# Design review of a nanobody against a Desulfobacter YgjP-like protein

The surface this nanobody covers on the YgjP-like metallopeptidase domain-containing protein from Desulfobacter combines a helical face, a neighbouring strand and nearby loops. Charged and polar side chains mingle there with hydrophobic ones.

Target sequence: MQGIRRFFPASPKGWEYDLVYKRIRHIYFRIYPDKKIVRISAPSQITPQTLERAIQAKSAWLMEKMNALGNVPLPSNPWPAMKDSCSCMVWGRQRPVVRGALNSRPGICLTTESEIIIRVPSDFDAKKEETLWNRWLRSLLTERIQILLEKWQPVMGVEPSEVRLKKMKTRWGSCNTIVRRIWINAVLVHLEPCLLEYVLVHELVHLLEPGHTKRFYQIMETYLPDWKIKESRLNQIALRQCLSN

Starting nanobody: QVQLVETGGGLVQPGGSLRLSCTASGFIEPPLSENWVRQAPGKGLEWLSGIYVRGGKTYYADSVKGRFTISRDNAKNTLYLQMNSLQPDDTAVYFCAKATYWVAPSSGNVGAFDYWGQGTQVTVSS

Predicted starting complex, target first:
Amino acid sequence: MQGIRRFFPASPKGWEYDLVYKRIRHIYFRIYPDKKIVRISAPSQITPQTLERAIQAKSAWLMEKMNALGNVPLPSNPWPAMKDSCSCMVWGRQRPVVRGALNSRPGICLTTESEIIIRVPSDFDAKKEETLWNRWLRSLLTERIQILLEKWQPVMGVEPSEVRLKKMKTRWGSCNTIVRRIWINAVLVHLEPCLLEYVLVHELVHLLEPGHTKRFYQIMETYLPDWKIKESRLNQIALRQCLSN
Amino acid sequence: QVQLVETGGGLVQPGGSLRLSCTASGFIEPPLSENWVRQAPGKGLEWLSGIYVRGGKTYYADSVKGRFTISRDNAKNTLYLQMNSLQPDDTAVYFCAKATYWVAPSSGNVGAFDYWGQGTQVTVSS
């Protein structure tokens, strides 16, 4: 990759950048949704530093447009496509999914070798297998949430009444501060565990400070000093995924 | 379909003991928490005790702390409630209840449980 390309903003799946130098006075950004190309037209005499600044200054706008005009698939559940060898993103790692021997106890497990082994009763149809798969994913997320709550509740001095899961289109989580109910986006089981921790701590802070005030972020800094890195990572993932319903 | 069945209820004299059991069918994956709830005649539901399946951490309502012990046999997938020093005001229908998401212990939020048994009658009478 040319040295200047390392400064290109991350792009949603299928999108590519096309840098072209021309006899023009200004840098132009053109989006071709049908081809999933962002063309950057730059003056032929531009310095690399000026081009870098212009690209970085447009990064939010480019991400907004690519997400509005394209699709980024969420990490998928591979069921019922498990006729062949397949894999699934779980806790930020791509994991092979293997059918286990039927003479063992039915269920799904994640092994110490980082494999997912699935054993289904012989009388399960594809719908029952998909239900089992989705229940297993929810159980992983809920177990991690239990561990995180045991860590953070005493440290922060908070007690939510419940933490529930659902697939959410526009948010990683939410907190109803009156009933103290936290919702966590179920897709987080596919991401690195530290991102779940960030989202959960963020929602727990709402029990101390309901709004996104200066005080809210002071509390966030106290408990998770690196929270901005996690937020930035989630924002990048969200921009890639917000166009996949 | 998931079904929960409580056993071990009955008639006992004040100061006596009973051990309740709850067995589950239809679960392939274990729930997050397993709980005991009771309903005295004419009263609402009262959460008594809970155990997290992972790690085995237990919680008790103040009304039963020290007298009741929740436990679990993972090999048999069976939930237990050991009830000692029973008194007439412990007379109730006792239910096992399970959640597949996190619910605060001692929150009183029995409406958050996903699965319920039919209940077993416990009567404490002289």

All structures and binding effects described here are inferred by computation, not observed in experiments. Residues are numbered sequentially along each chain, without an antibody numbering scheme. Each mutant is built on the running best, initially the starting nanobody, and compared with it.

## The CDR loops across the site

E29S, in CDR1, leaves predicted affinity about the same and is not kept. The glutamate only grazes target L132 and W136, and the serine is similarly loose against target R135 and W136, so there seems little to lose.

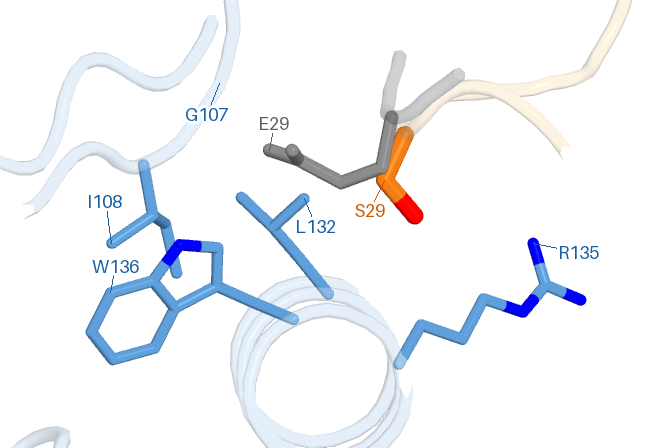
E29S beside target I108, L132, R135 and W136, with the old side chain gray, the new one orange and target residues blue. In every panel, a dashed line is a polar contact in that particular model; the description keeps to bonds found in a majority of the models.

K57Y + P105Y gives much lower predicted affinity. Beforehand, K57 in CDR2 has no lasting target contact, and P105 in CDR3 just brushes target E159. The mutant cannot be placed reliably on the target, and these sparse contacts do not explain why.

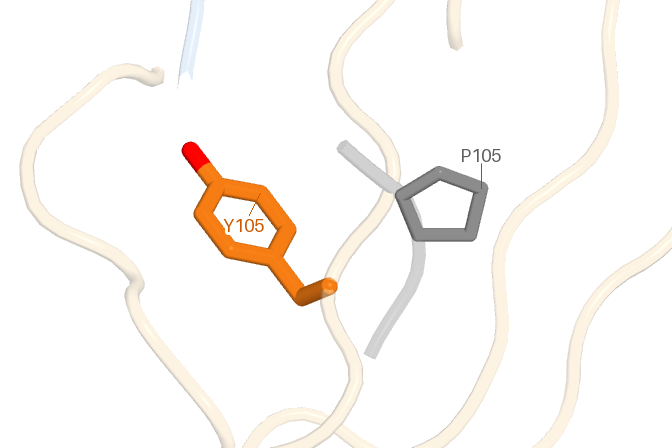
P105Y laid onto the earlier design's pose, with no target residue near enough to draw.

With Y101K + P105L, predicted affinity is also much lower, and no dependable binding pose emerges. Binder Y101 originally hydrogen-bonds to target E162 and rests against E162 and R164. Lysine may be repelled by that arginine, or losing the proline, as in the previous mutant, may loosen CDR3. Neither cause is isolated.

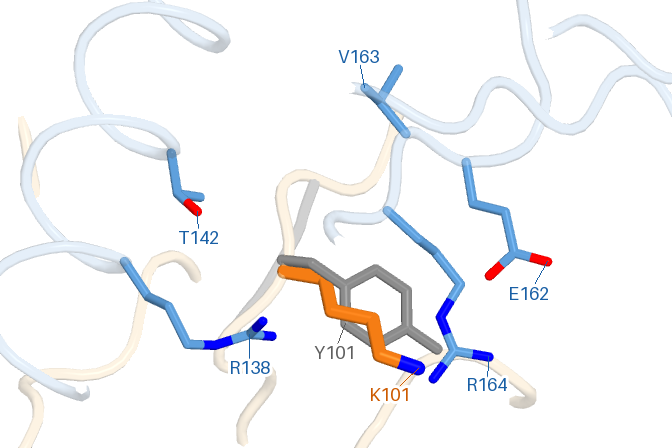
Y101K laid onto the earlier design's pose, near target E162, V163 and R164.

Y101H raises predicted affinity and becomes the running best. Histidine keeps the hydrogen bond to target E162, adds one to R164, and lies against V163 and R164. Its smaller ring can both donate and accept hydrogen bonds, which plausibly suits a strand bearing opposite charges side by side.

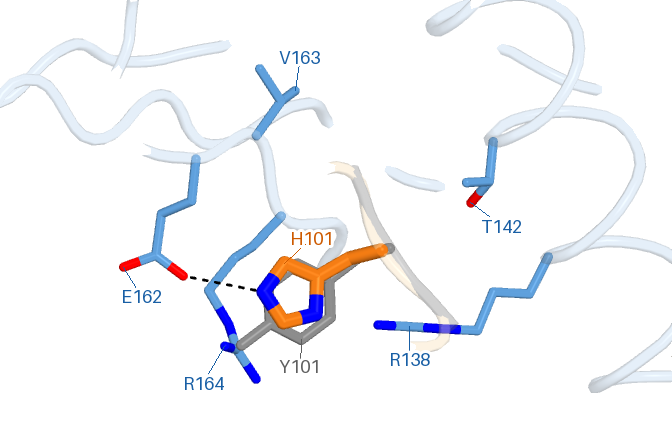
Y101H beside target E162, V163 and R164.

For E29Y + R54Q, predicted affinity is lower. Binder Y29 extends the glutamate's contact with target R135 to W136. In CDR2, Q54 still meets target E143 but gives up the arginine's contact with I147, backbone hydrogen bond to Q146 and salt bridge with E150. Those losses could explain the result, although the tyrosine may also contribute.

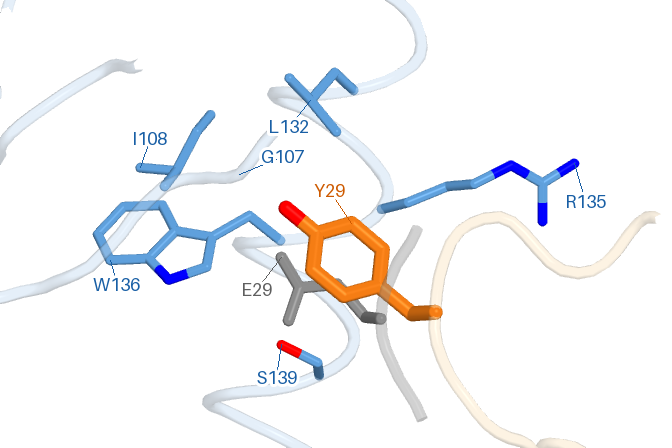
E29Y among target L132, R135, W136 and S139.

## CDR3 along the target strand

H101G makes predicted affinity much lower. Glycine loses the hydrogen bonds to target E162 and R164 and scarcely reaches V163. Binder W102 also loses contact with target Q146, and a new salt bridge from binder R54 to target E143 does not compensate. The side chain at 101 may both hold the strand and steady its neighbour.

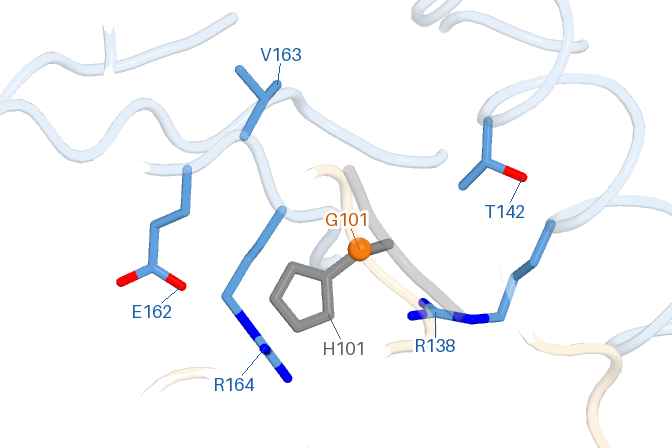
H101G beside target E162, V163 and R164.

After H101N, predicted affinity is essentially unchanged, so histidine stays. Asparagine lies against target R164 and trades the histidine's hydrogen bonds for one to the backbone of target L165, while binder E29 gains a salt bridge with target R138. A medium-sized polar side chain appears to suit this position better than tyrosine or glycine.

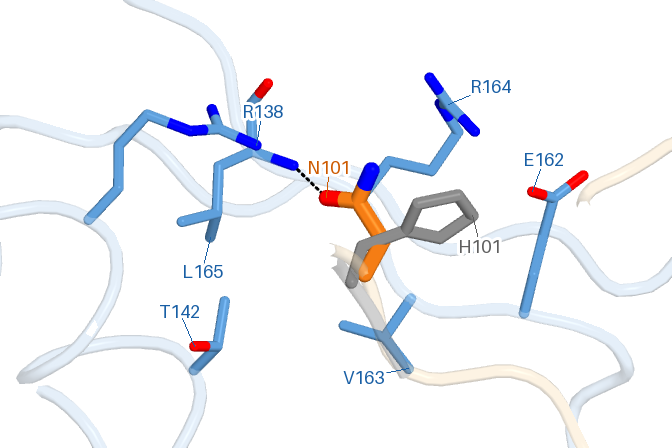
H101N near target R138, E162, R164 and L165.

H101Y + A112G lowers predicted affinity. The restored tyrosine lacks the hydrogen bond to target R164, and G112 loses the alanine's faint contact with target E162 and R164. Elsewhere, binder R54 gains a salt bridge with target E143, and binder S106 a hydrogen bond to target E159. Undoing Y101H could account for the drop, leaving the glycine's effect unknown.

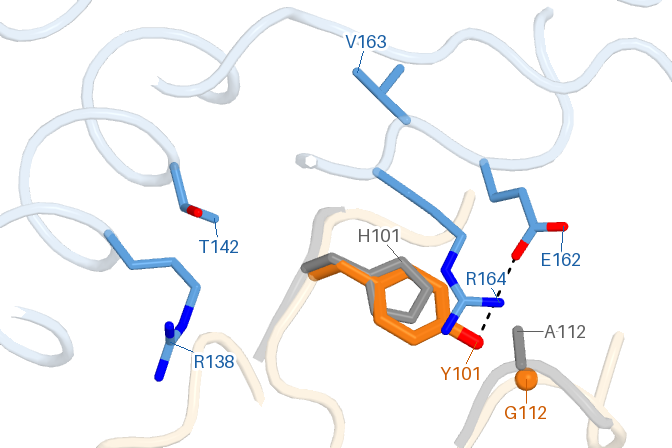
H101Y + A112G near target E162, V163 and R164.

H101Y + A104S likewise has lower predicted affinity. Tyrosine again forfeits the hydrogen bond to target R164. Binder S104 preserves the alanine's packing and backbone pairing with target S161 but not its contact with E159. The serine's share cannot be separated from the tyrosine's.

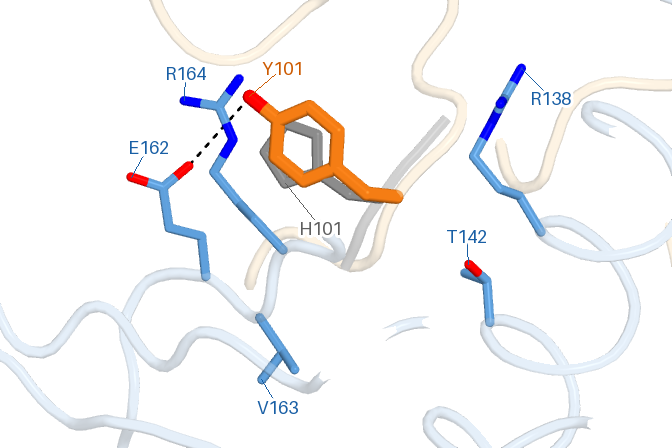
H101Y beside target E162, V163 and R164.

With A104V alone, predicted affinity is much lower. Alanine fits against target E159 and S161, bonding backbone to backbone with the latter, whereas the valine mutant has no trustworthy placement. Such a close backbone approach may leave too little room for a branched side chain.

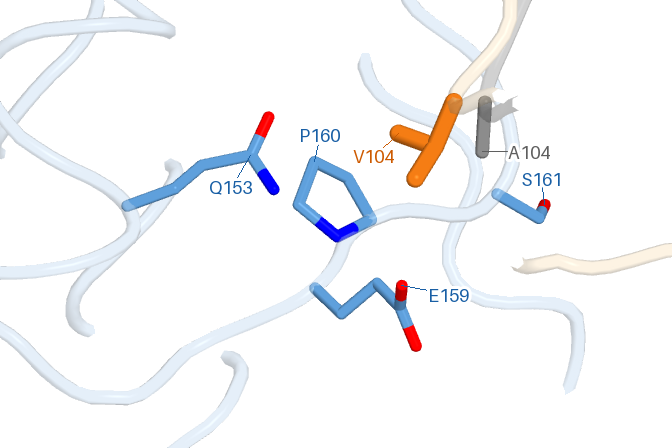
A104V near target Q153, E159, P160 and S161.

## The helical face and the strand beside it

L32F, in CDR1, yields higher predicted affinity and joins Y101H in the running best. Both side chains sit against target T142 and Q146, but the broader aromatic ring may cover this helical patch more fully. Indirect gains could also matter: binder K57 forms a salt bridge with target E150, and binder A112 settles against target E162.

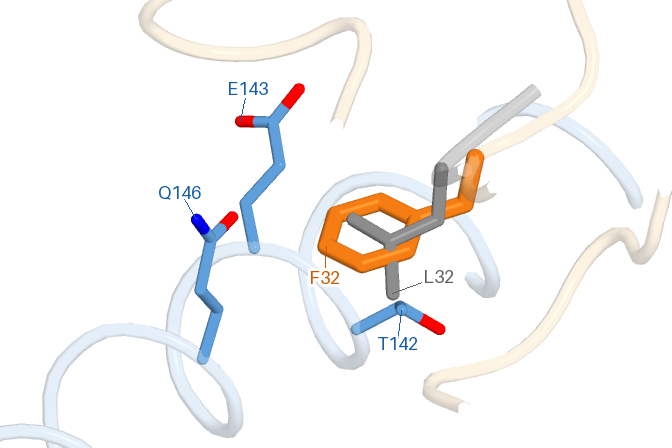
L32F beside target T142, E143 and Q146.

D114L, in CDR3, reduces predicted affinity. The aspartate forms a salt bridge with target R164, while leucine makes no persistent target contact. The likely cost is a charge pair removed with no hydrophobic packing in return.

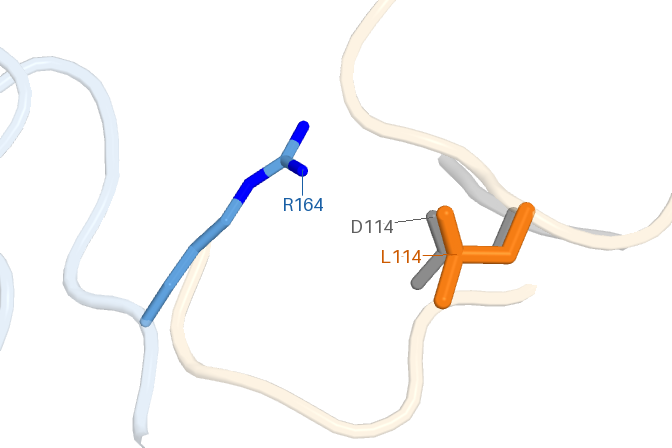
D114L near target R164.

R54Q makes no clear difference to predicted affinity, and arginine is retained. Either residue simply rests against target E143. The charge seems dispensable here, but this does not settle the cause in E29Y + R54Q, where the replaced arginine has more extensive contacts.

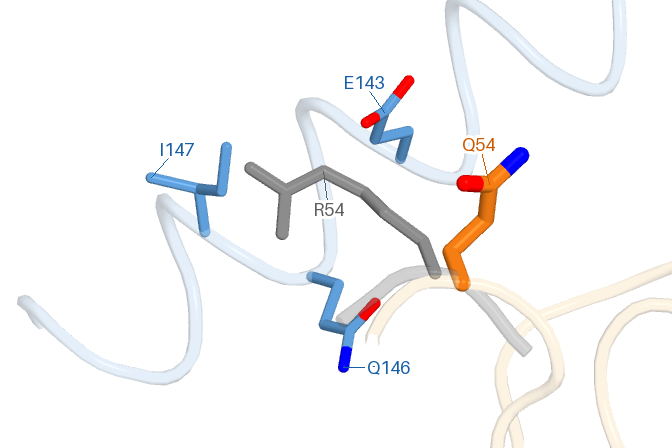
R54Q beside target E143, Q146 and I147.

W102V leaves predicted affinity much lower. This CDR3 tryptophan spans helix and strand, touching target Q146, L149, Q153, P160, E162 and V163. Valine keeps the backbone pairing with V163 but reaches only L149 and V163. Binder K57 and A112 also lose their hold on target E150 and E162, respectively, though binder A104 gains contact with target E159. Backbone pairing apparently cannot make up for the missing ring.

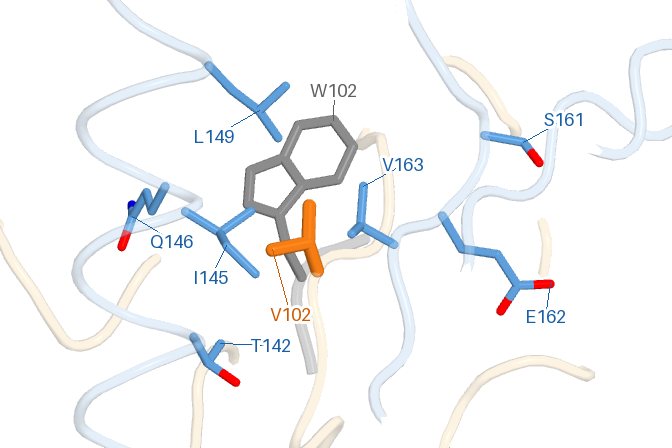
W102V among target Q146, L149, E162 and V163.

## CDR3 near target E162

A99S + A112R brings higher predicted affinity, and both substitutions are carried forward. Binder position 99 has no regular target contact before or after. Where A112 touches target E162, R112 forms a salt bridge with it, packs against S161 and E162, and hydrogen-bonds to the backbone of target V179.

The gain comes despite the like charge of nearby target R181 and the loss of two links to target R164: the backbone hydrogen bond from binder 112 and the salt bridge from binder D114. The contacts suggest that arginine's reach and charge help, but neither substitution is tested alone.

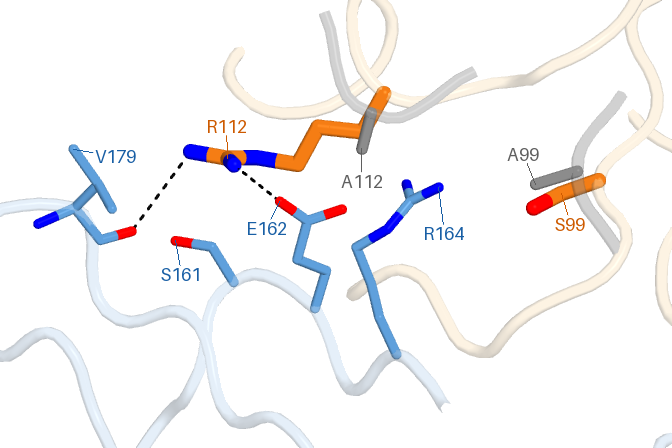
A99S + A112R with target S161, E162, R164 and V179.

## Aromatic side chains facing the helices

With F27M, in CDR1, predicted affinity holds about level, and phenylalanine stays. Methionine does not maintain the ring's contact with target R135. Binder I28 also leaves target F124 and L132, and binder E29 loses its hydrogen bond to the backbone of target I108. Tolerance of these losses suggests that this edge contributes little.

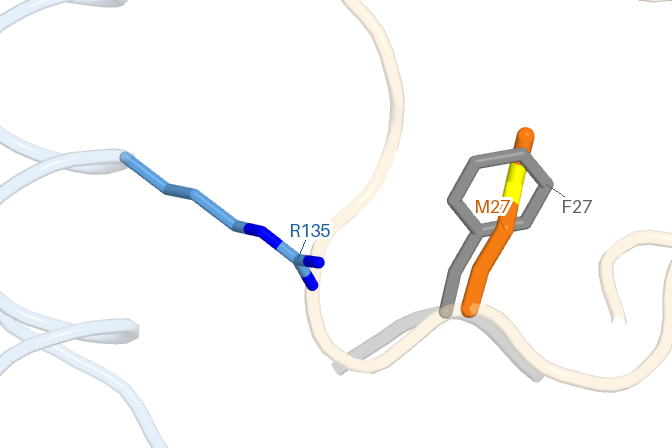
F27M beside target R135.

Y52N + W102Y results in lower predicted affinity. In CDR2, N52 only skims target Q146, against which the tyrosine rests. Binder Y102 keeps much of the tryptophan's packing and the backbone pairing with target V163, and it hydrogen-bonds to Q153, but it no longer meets Q146.

Binder I28 and E29 lose the same contacts as with F27M, while binder E29, A104 and D114 pick up target R135, E159 and R164, respectively. Poorer coverage of target Q146 is a plausible cause, to which either substitution could contribute.

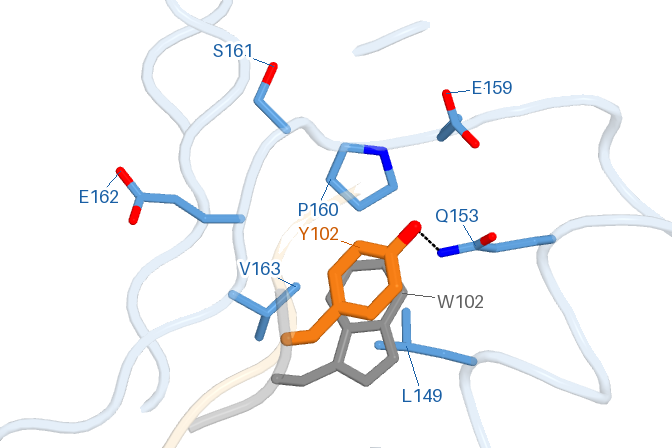
W102Y among target L149, Q153, P160, E162 and V163.

## The whole interface

The best design overall carries L32F + A99S + Y101H + A112R. Its predicted affinity is much higher than the starting nanobody's, and its interface is modelled with confidence.

Final sequence: QVQLVETGGGLVQPGGSLRLSCTASGFIEPPFSENWVRQAPGKGLEWLSGIYVRGGKTYYADSVKGRFTISRDNAKNTLYLQMNSLQPDDTAVYFCAKSTHWVAPSSGNVGRFDYWGQGTQVTVSS

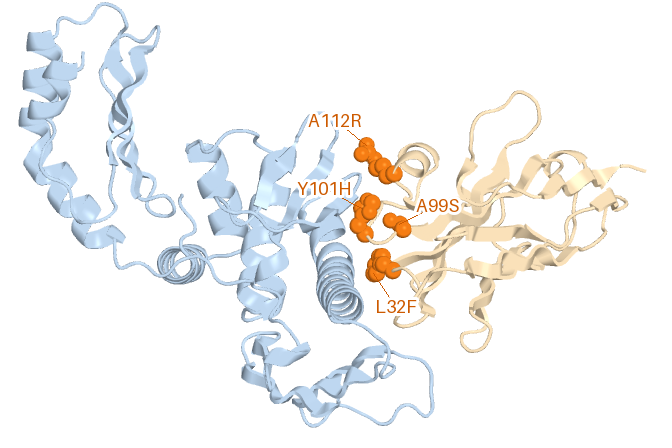
The final complex, with the target pale blue, the binder pale orange and side chains that differ from the start as orange spheres.

The predictions favor a CDR3 that pairs its backbone with target V163 and S161 through binder positions 102 and 104. They favor tryptophan at 102 to span helix and strand, a small alanine at 104, and a compact polar residue, histidine or asparagine, at 101. Arginine at 112, tested together with serine at 99, complements target E162. On the helical face, binder F32 and Y52 provide aromatic cover for target Q146, while binder K57 and Y59 make polar contacts with target E150.

Binder positions 27, 29 and 54 each tolerate the single substitution tried. The predictions argue against glycine at 101, valine at 102 or 104, and leucine in place of D114. Replacing binder P105 also deserves caution, although that evidence comes only from paired substitutions.